# Substitutions in a minibinder against a bacterial acyl-CoA transferase

Target, a bacterial acyl-CoA transferase: MSQRENAIGAVFAVLGQLSLVTMVKRNAALPERIADHAMAILRDGEMGEPEVSLSPLTYHWQHQVAIELFVADPDAAARDSRMDGLLTELASLIEADRTLAGVVEYAEIGQPKFDELAPEGTSGIKACLLPVVLHYSSSGPLN

Starting minibinder: VNFDDFTPEERRAFRAFLRALAELYEAELRGDPDPELLRRAEEKYQERQRFARERERRAARRQ

Backbone model:
Amino acid sequence: MSQRENAIGAVFAVLGQLSLVTMVKRNAALPERIADHAMAILRDGEMGEPEVSLSPLTYHWQHQVAIELFVADPDAAARDSRMDGLLTELASLIEADRTLAGVVEYAEIGQPKFDELAPEGTSGIKACLLPVVLHYSSSGPLN
Amino acid sequence: VNFDDFTPEERRAFRAFLRALAELYEAELRGDPDPELLRRAEEKYQERQRFARERERRAARRQ
């Protein structure tokens, strides 16, 4: 398995530790029920241009993945509080081990950005886009 | 990447997905889960994913 897949998989595993019921979507269908009101989507993102060193030939990646979080609640204050709880827990998990169980050299959390939609007569959804930069190395561009 | 990086097409697709989620959630709260709403939300997710992939391809060419 490539270092790219290992790194993305490590982020996927961290998302699976969130205490709310969260579906991390890379290839999965939406859950049959969303009553627990949280979902995560992990995008593979952009590997970028590596820094290459020699002796030995090594590719150093700053791979930006995107985490998308979604919370639902009829009450706007509850949406804000639940999103904050998710982000706080995610930050704690990554800060406790920025190597993501030794899979990456370190993970760097970026700035969250938010969006919200609450059509009249429906529950509202709050969304967050959170970039994470994964620093890891490989012996080649596809390894 | 953040919302400012989305094309207008991706932004619209993303908000269509949010709307589909809101409708699905509301139906579930009423105790009347609807397979059509689930399928529609999945469709909007896939459409949004297509635009996101296109944005990523354009970004790769700029590097």

All structures and outcomes here are predictions from a structural model, plausible but untested by experiment.

## Round 1: R15H, L18R

With R15H and L18R, the modelled interaction gets much weaker, and the starting sequence remains the working design. In the binder's first helix, Arg15 forms a salt bridge with target Asp115, while Leu18 rests against target Phe70, Asp115, Leu117 and Ala127. The variant cannot be placed reliably, plausibly because it forfeits that bridge and pushes a charge into a largely hydrophobic patch.

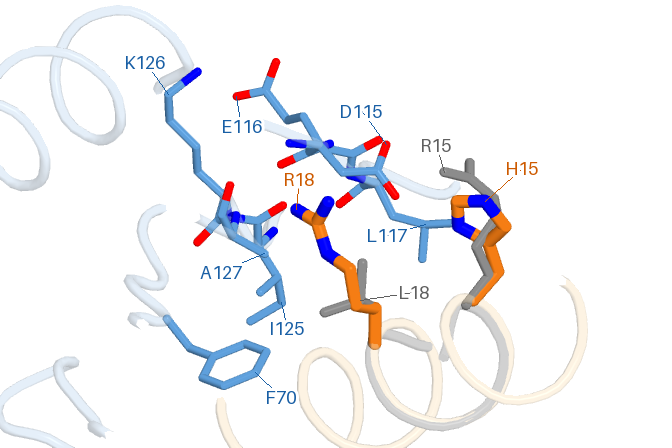
L18R and R15H laid onto the earlier pose, with old side chains gray, new ones orange, and target residues including Phe70, Asp115 and Leu117 blue. In every panel, a dashed line is a polar contact in that particular model; some don't hold up in repeat predictions, and the text doesn't count them.

## Round 2: V1S, N2Q, E28M, E56K

Together, V1S, N2Q, E28M and E56K are predicted to be severely damaging. No dependable binding mode emerges. Beforehand, binder Glu28 pairs with target Arg33 and hydrogen-bonds to nearby backbone, and binder Glu56 pairs with target Arg43. Methionine cannot form such a bridge and lysine reverses the charge, which may matter more than the N-terminal changes.

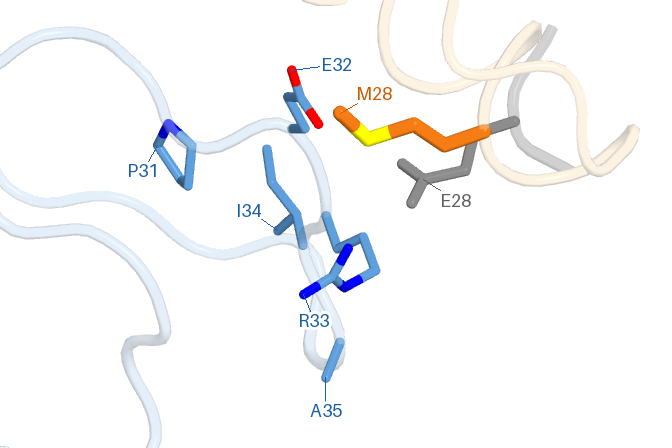
E28M beside target Arg33, Ile34 and Ala35.

## Round 3: E42Q, A59Q

Predicted affinity increases with E42Q and A59Q, and both second-helix substitutions enter the working design. Glu42 touches target Ala29 and hydrogen-bonds to the backbone of target Leu30; Gln42 simply lies against Leu30. Binder position 59 loses a marginal contact with target Glu46. These contacts do not explain the gain.

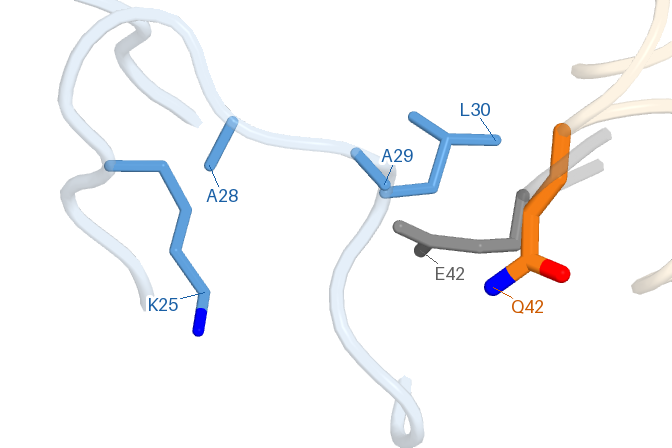
E42Q near target Ala28, Ala29 and Leu30.

## Round 4: A22Q, Q49W, A60K, R62T

The variant carrying A22Q, Q49W, A60K and R62T is predicted to bind far more weakly. Gln22 adds hydrogen bonds to target Thr122 and Ser123, but Trp49 replaces a hydrogen bond to target Arg43 with packing, and Lys60 loses alanine's contact with target Glu46. Binder position 62 stays off the interface. Added bulk at 22 or 49 may outweigh the new bonds.

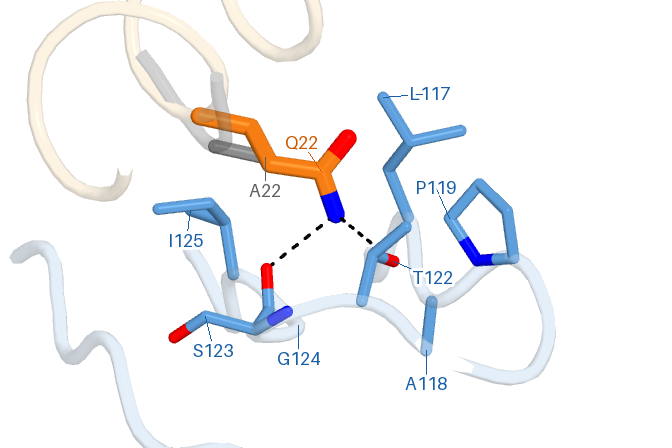
A22Q with target Pro119, Thr122, Ser123 and Ile125.

## Round 5: L21W, E26N

After L21W and E26N, predicted affinity decreases sharply. Binder Leu21 sits among target Leu30, Met39, Phe70 and Ile125; tryptophan exchanges Leu30 for Ile34. Binder Asn26 keeps glutamate's hydrogen bonds to target Ser123 and also bonds to Thr122. The contacts reveal no clear defect, though the large indole may fit poorly.

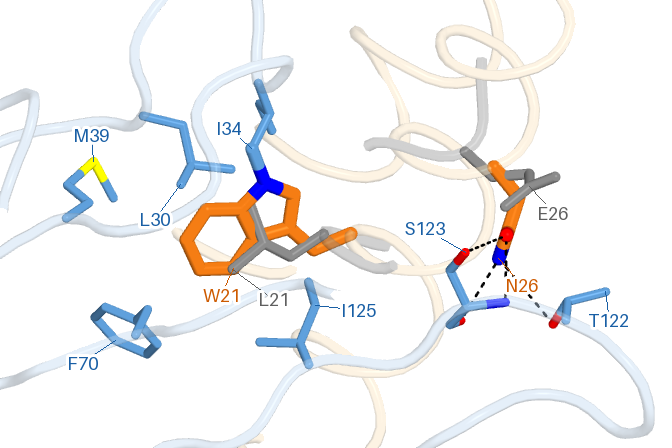
L21W and E26N against target Met39, Phe70, Thr122 and Ser123.

## Round 6: Q42I, Y45W

The modelled interaction gets weaker with Q42I and Y45W. Ile42 loses glutamine's contact with target Leu30. Trp45 also leaves Leu30, keeping target Ala28 and Ile41 while reaching Asn27 and Ala29. This target loop may suit polar groups better than extra hydrophobic surface.

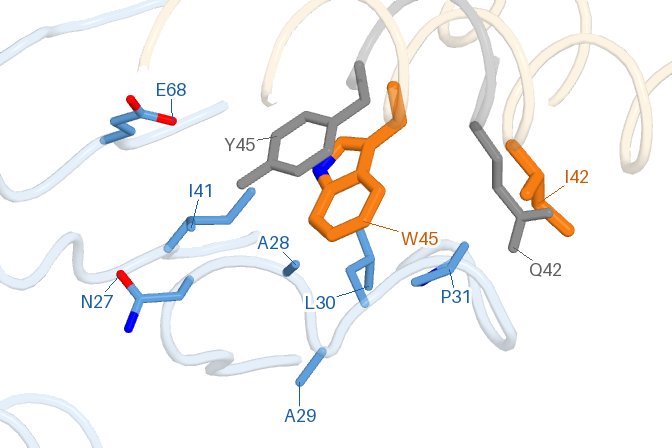
Y45W and Q42I near target Asn27, Ala28, Leu30 and Ile41.

## Round 7: E26H, R57E

E26H with R57E is predicted to be damaging. His26 trades the hydrogen bonds with target Ser123 for bonding to the backbone of target Gly121. Binder Arg57 lies against target Glu46, whereas Glu57 makes no lasting contact, possibly because the acids repel.

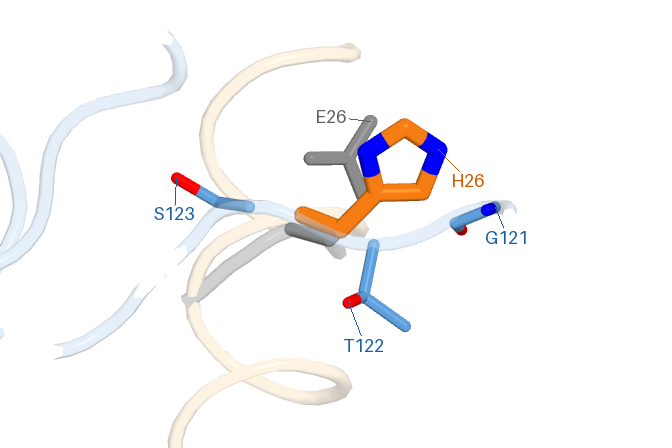
E26H beside target Gly121, Thr122 and Ser123.

## Round 8: L21D, L24I

With L21D and L24I, predicted affinity decreases greatly. The variant has no reliable placement. Binder Leu24 originally touches target Ile34, and isoleucine is a conservative replacement. Asp21 is the likelier cause, since burying a carboxylate against target Met39, Phe70 and Ile125 would strip away its water without supplying a partner.

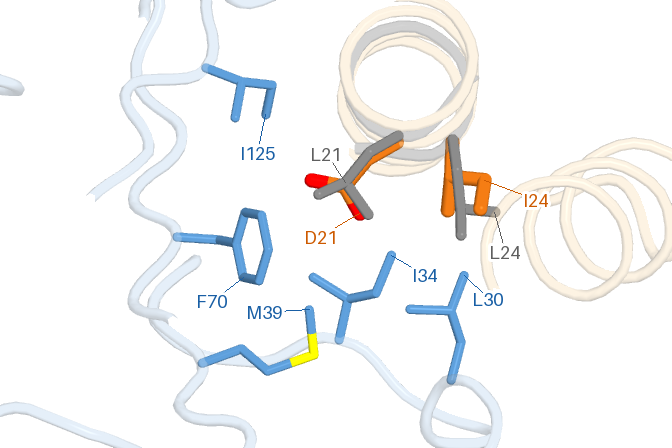
L21D and L24I laid onto the earlier pose, near target Ile34, Met39, Phe70 and Ile125.

## Round 9: L18K, R57I, A60F

A design with L18K, R57I and A60F is predicted to bind more weakly. Lys18 leaves target Phe70 and pairs with target Asp115, while binder Arg15 loses its own bridge there and binder Glu26 loses its bonds to target Ser123. Ile57 and Phe60 both come away from target Glu46. The new salt bridge apparently just displaces an existing one.

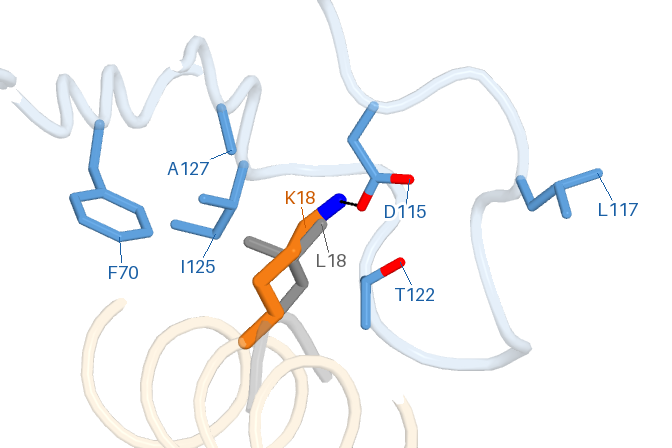
L18K among target Phe70, Asp115, Ile125 and Ala127.

## Round 10: V1M, A22G, Q49D

V1M, A22G and Q49D are predicted to be advantageous, and all join the working design. Asp49 turns a hydrogen bond with target Arg43 into a salt bridge, and binder Tyr45 gains a hydrogen bond to the same arginine. Met1 only grazes target Lys113, and Gly22 gives up alanine's contact with target Pro119. Better pairing around Arg43 is a plausible cause, though it is not isolated.

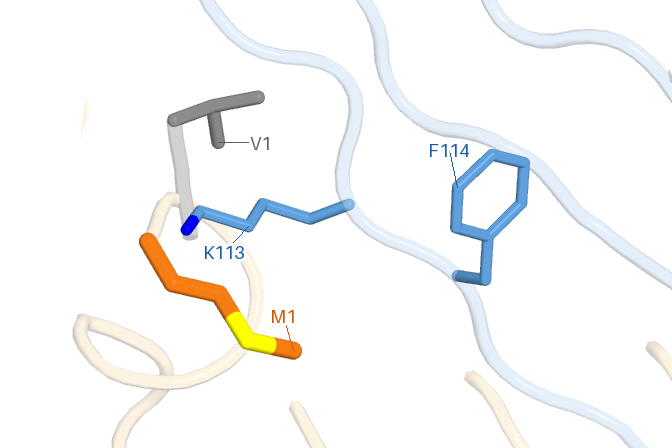
V1M near target Lys113 and Phe114, with the old binder laid onto the new pose.

## Round 11: M1V, Y25F, E26D, R48Y

The combination of M1V, Y25F, E26D and R48Y is predicted to be tolerated, with no clear change, so the working design stands. Phe25 still meets target Ile34 and Ala72, Asp26 preserves the bonds to target Ser123, and Val1 remains peripheral. Tyr48 swaps a salt bridge with target Glu68 for a hydrogen bond but removes a positive charge near target Arg43. Binder Glu28 loses its bonds to target backbone. Gains and losses may cancel.

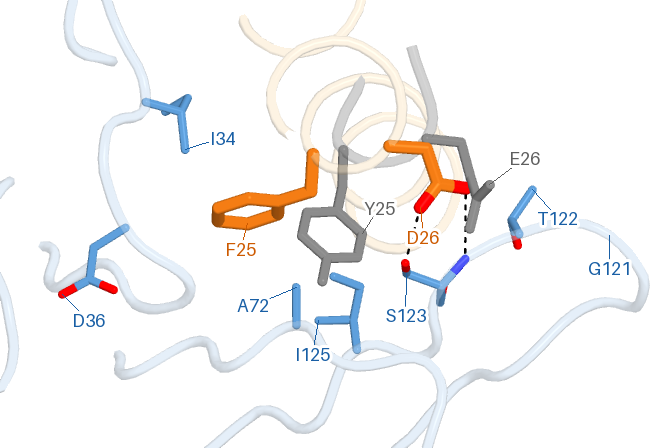
Y25F and E26D with target Ile34, Ala72, Thr122 and Ser123.

## Round 12: F14L, F17D, R53H, Q63D

The modelled interaction gets far weaker with F14L, F17D, R53H and Q63D. No trustworthy complex results. Binder Phe14 and Phe17 both lean on target Phe70, so shrinking one and charging the other probably disrupts the hydrophobic centre. Any relief from removing binder Arg53 near target Arg43 is insufficient, and binder Gln63 has little contact to lose.

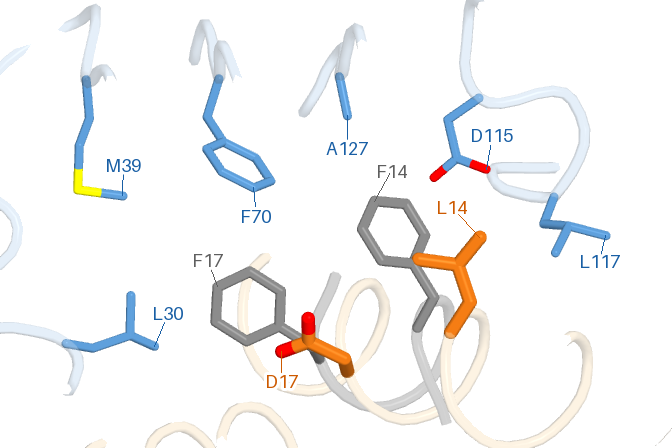
F14L and F17D near target Leu30, Phe70 and Ala127.

## Round 13: F3L, Y25M, E28N, L38T

With F3L, Y25M, E28N and L38T, the binder is predicted to bind more tightly and becomes the working design. Met25 keeps tyrosine's contact with target Ala72 and reaches target His37 and Ala38. Asn28 hydrogen-bonds to target backbone at Glu32 instead of Ile34 and Ala35. Leu3 retains target Lys113 and Leu129, while Thr38 withdraws from target Leu30. Binder Leu18 gains target Asp115 and Ile125, suggesting that smaller side chains let the first helix seat better.

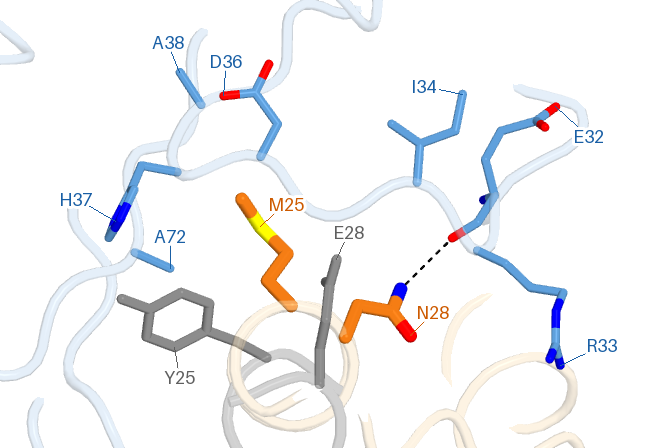
Y25M and E28N beside target Glu32, Arg33, His37 and Ala72.

## Round 14: R15E, L18N

R15E and L18N are predicted to be highly damaging. Neither new side chain holds a target contact, and the binder shifts, separating its Phe6 from target Leu129 and its Phe14 from target Ala127. Glu15 probably repels target Asp115, while Asn18 is a poor match for the nonpolar surface that leucine covers.

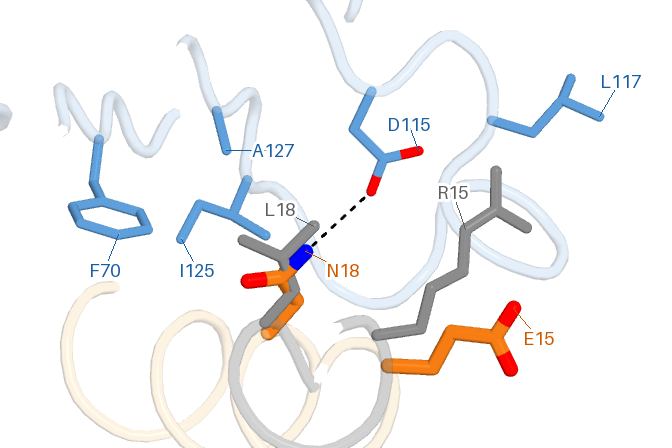
L18N and R15E with target Phe70, Asp115 and Leu117.

## Round 15: L18E, Y45S, R57K

Predicted affinity decreases steeply with L18E, Y45S and R57K. Glu18 gives up leucine's hydrophobic contacts and puts a negative charge beside target Asp115. Ser45 loses tyrosine's packing against target Ile41 and its hydrogen bond to target Arg43. Lys57 still touches target Glu46, so the other substitutions seem likelier causes.

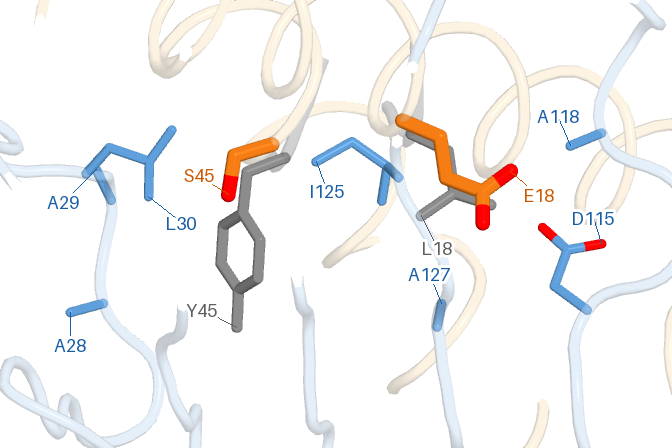
L18E and Y45S near target Ala28, Asp115 and Ile125.

## Round 16: L18F, L21F, M25L

The variant with L18F, L21F and M25L is predicted to bind much more weakly. Its position on the target is uncertain. Binder Leu18 and Leu21 share target Phe70 and Ile125, with binder Met25 nearby on target Ala72. All the replacements are hydrophobic, which suggests that size and shape matter here too.

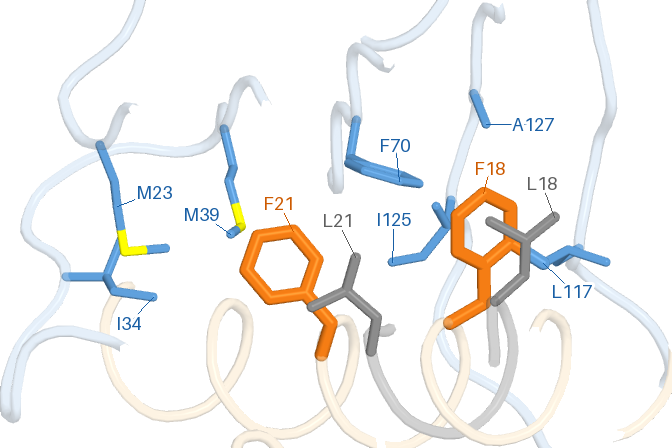
L18F and L21F around target Met39, Phe70 and Ile125.

## Round 17: F14D, R15K, Y45L, E56L

Under F14D, R15K, Y45L and E56L, the modelled interaction gets much weaker. No credible arrangement is found. Asp14 replaces a ring that covers target Phe70, Ala127 and Leu129, and neither Leu45 nor Leu56 can maintain polar bonds to target Arg43. Lys15 keeps its charge and may be the mildest change.

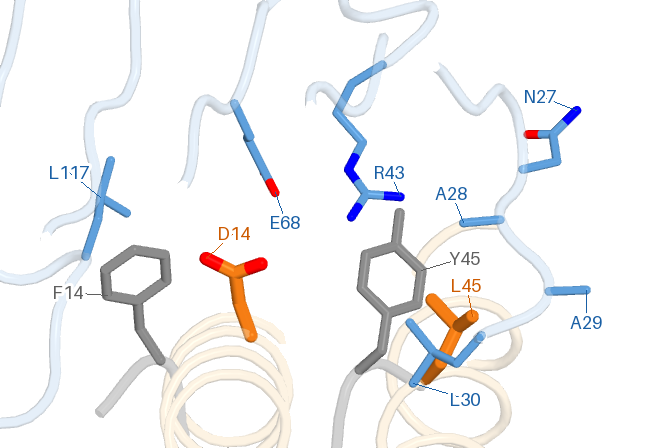
Y45L and F14D with target Ala28, Arg43, Glu68 and Leu117.

## Round 18: M1L, R15V, E26L, A41V

Predicted affinity decreases with M1L, R15V, E26L and A41V. Leu1 gains target Ala66 and Leu129, and Val41 brushes target Leu30. However, Val15 loses the bridge to target Asp115, Leu26 loses the backbone bond to target Ser123, and the binder shifts, drawing its Phe6 and Phe14 off target Leu129. Those polar contacts may help hold the helix in register.

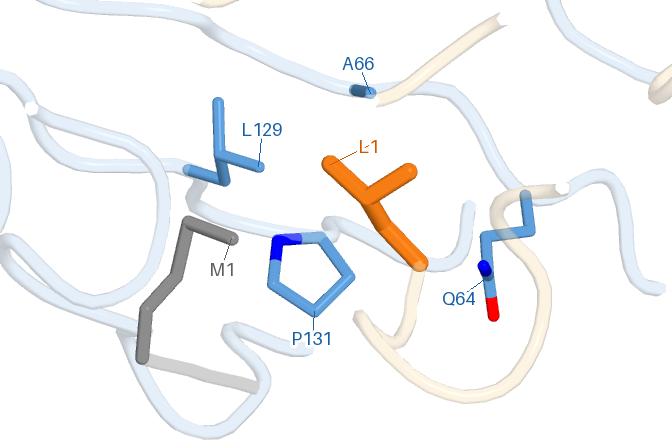
M1L near target Ala66 and Leu129, with the old binder laid onto the new pose.

## The resulting design

The best design is the one from round 13: MNLDDFTPEERRAFRAFLRALGELMEANLRGDPDPELTRRAQEKYQERDRFARERERRQARRQ

It carries V1M, F3L, A22G, Y25M, E28N, L38T, E42Q, Q49D and A59Q, and is predicted to bind far more tightly than the start.

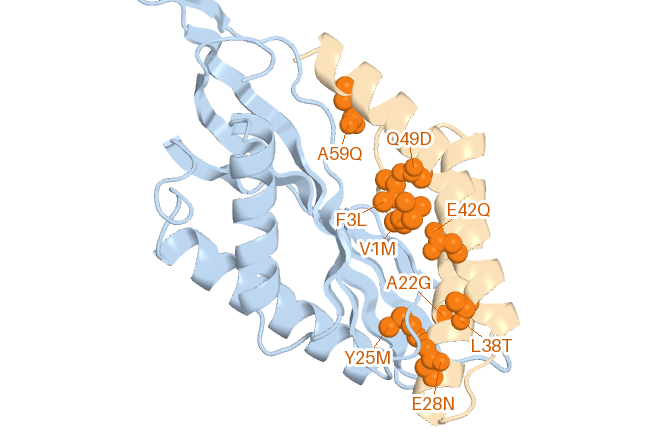
The whole final complex, with the target pale blue, the binder pale orange, and side chains that differ from the start as orange spheres.

## What the target wants from a binder

Because substitutions come in groups, individual preferences are inferred. The predictions favor a hydrophobic first-helix face of Phe14, Phe17, Leu18 and Leu21 over the target patch around Phe70, Ile125 and Ala127. At its edges, they favor binder Arg15 opposite target Asp115 and an acidic hydrogen-bond acceptor at binder position 26 for target Ser123. Flexible Met25 and polar Asn28 on the binder appear to suit the target stretch from Glu32 to Ala38.

On the second helix, the predictions favor Tyr45, which both packs and hydrogen-bonds, together with acids at 49 and 56 around target Arg43. They disfavor charged or polar residues in the hydrophobic face, aromatic bulk at binder positions 18 and 21, and exchanging the polar anchors for hydrophobic side chains.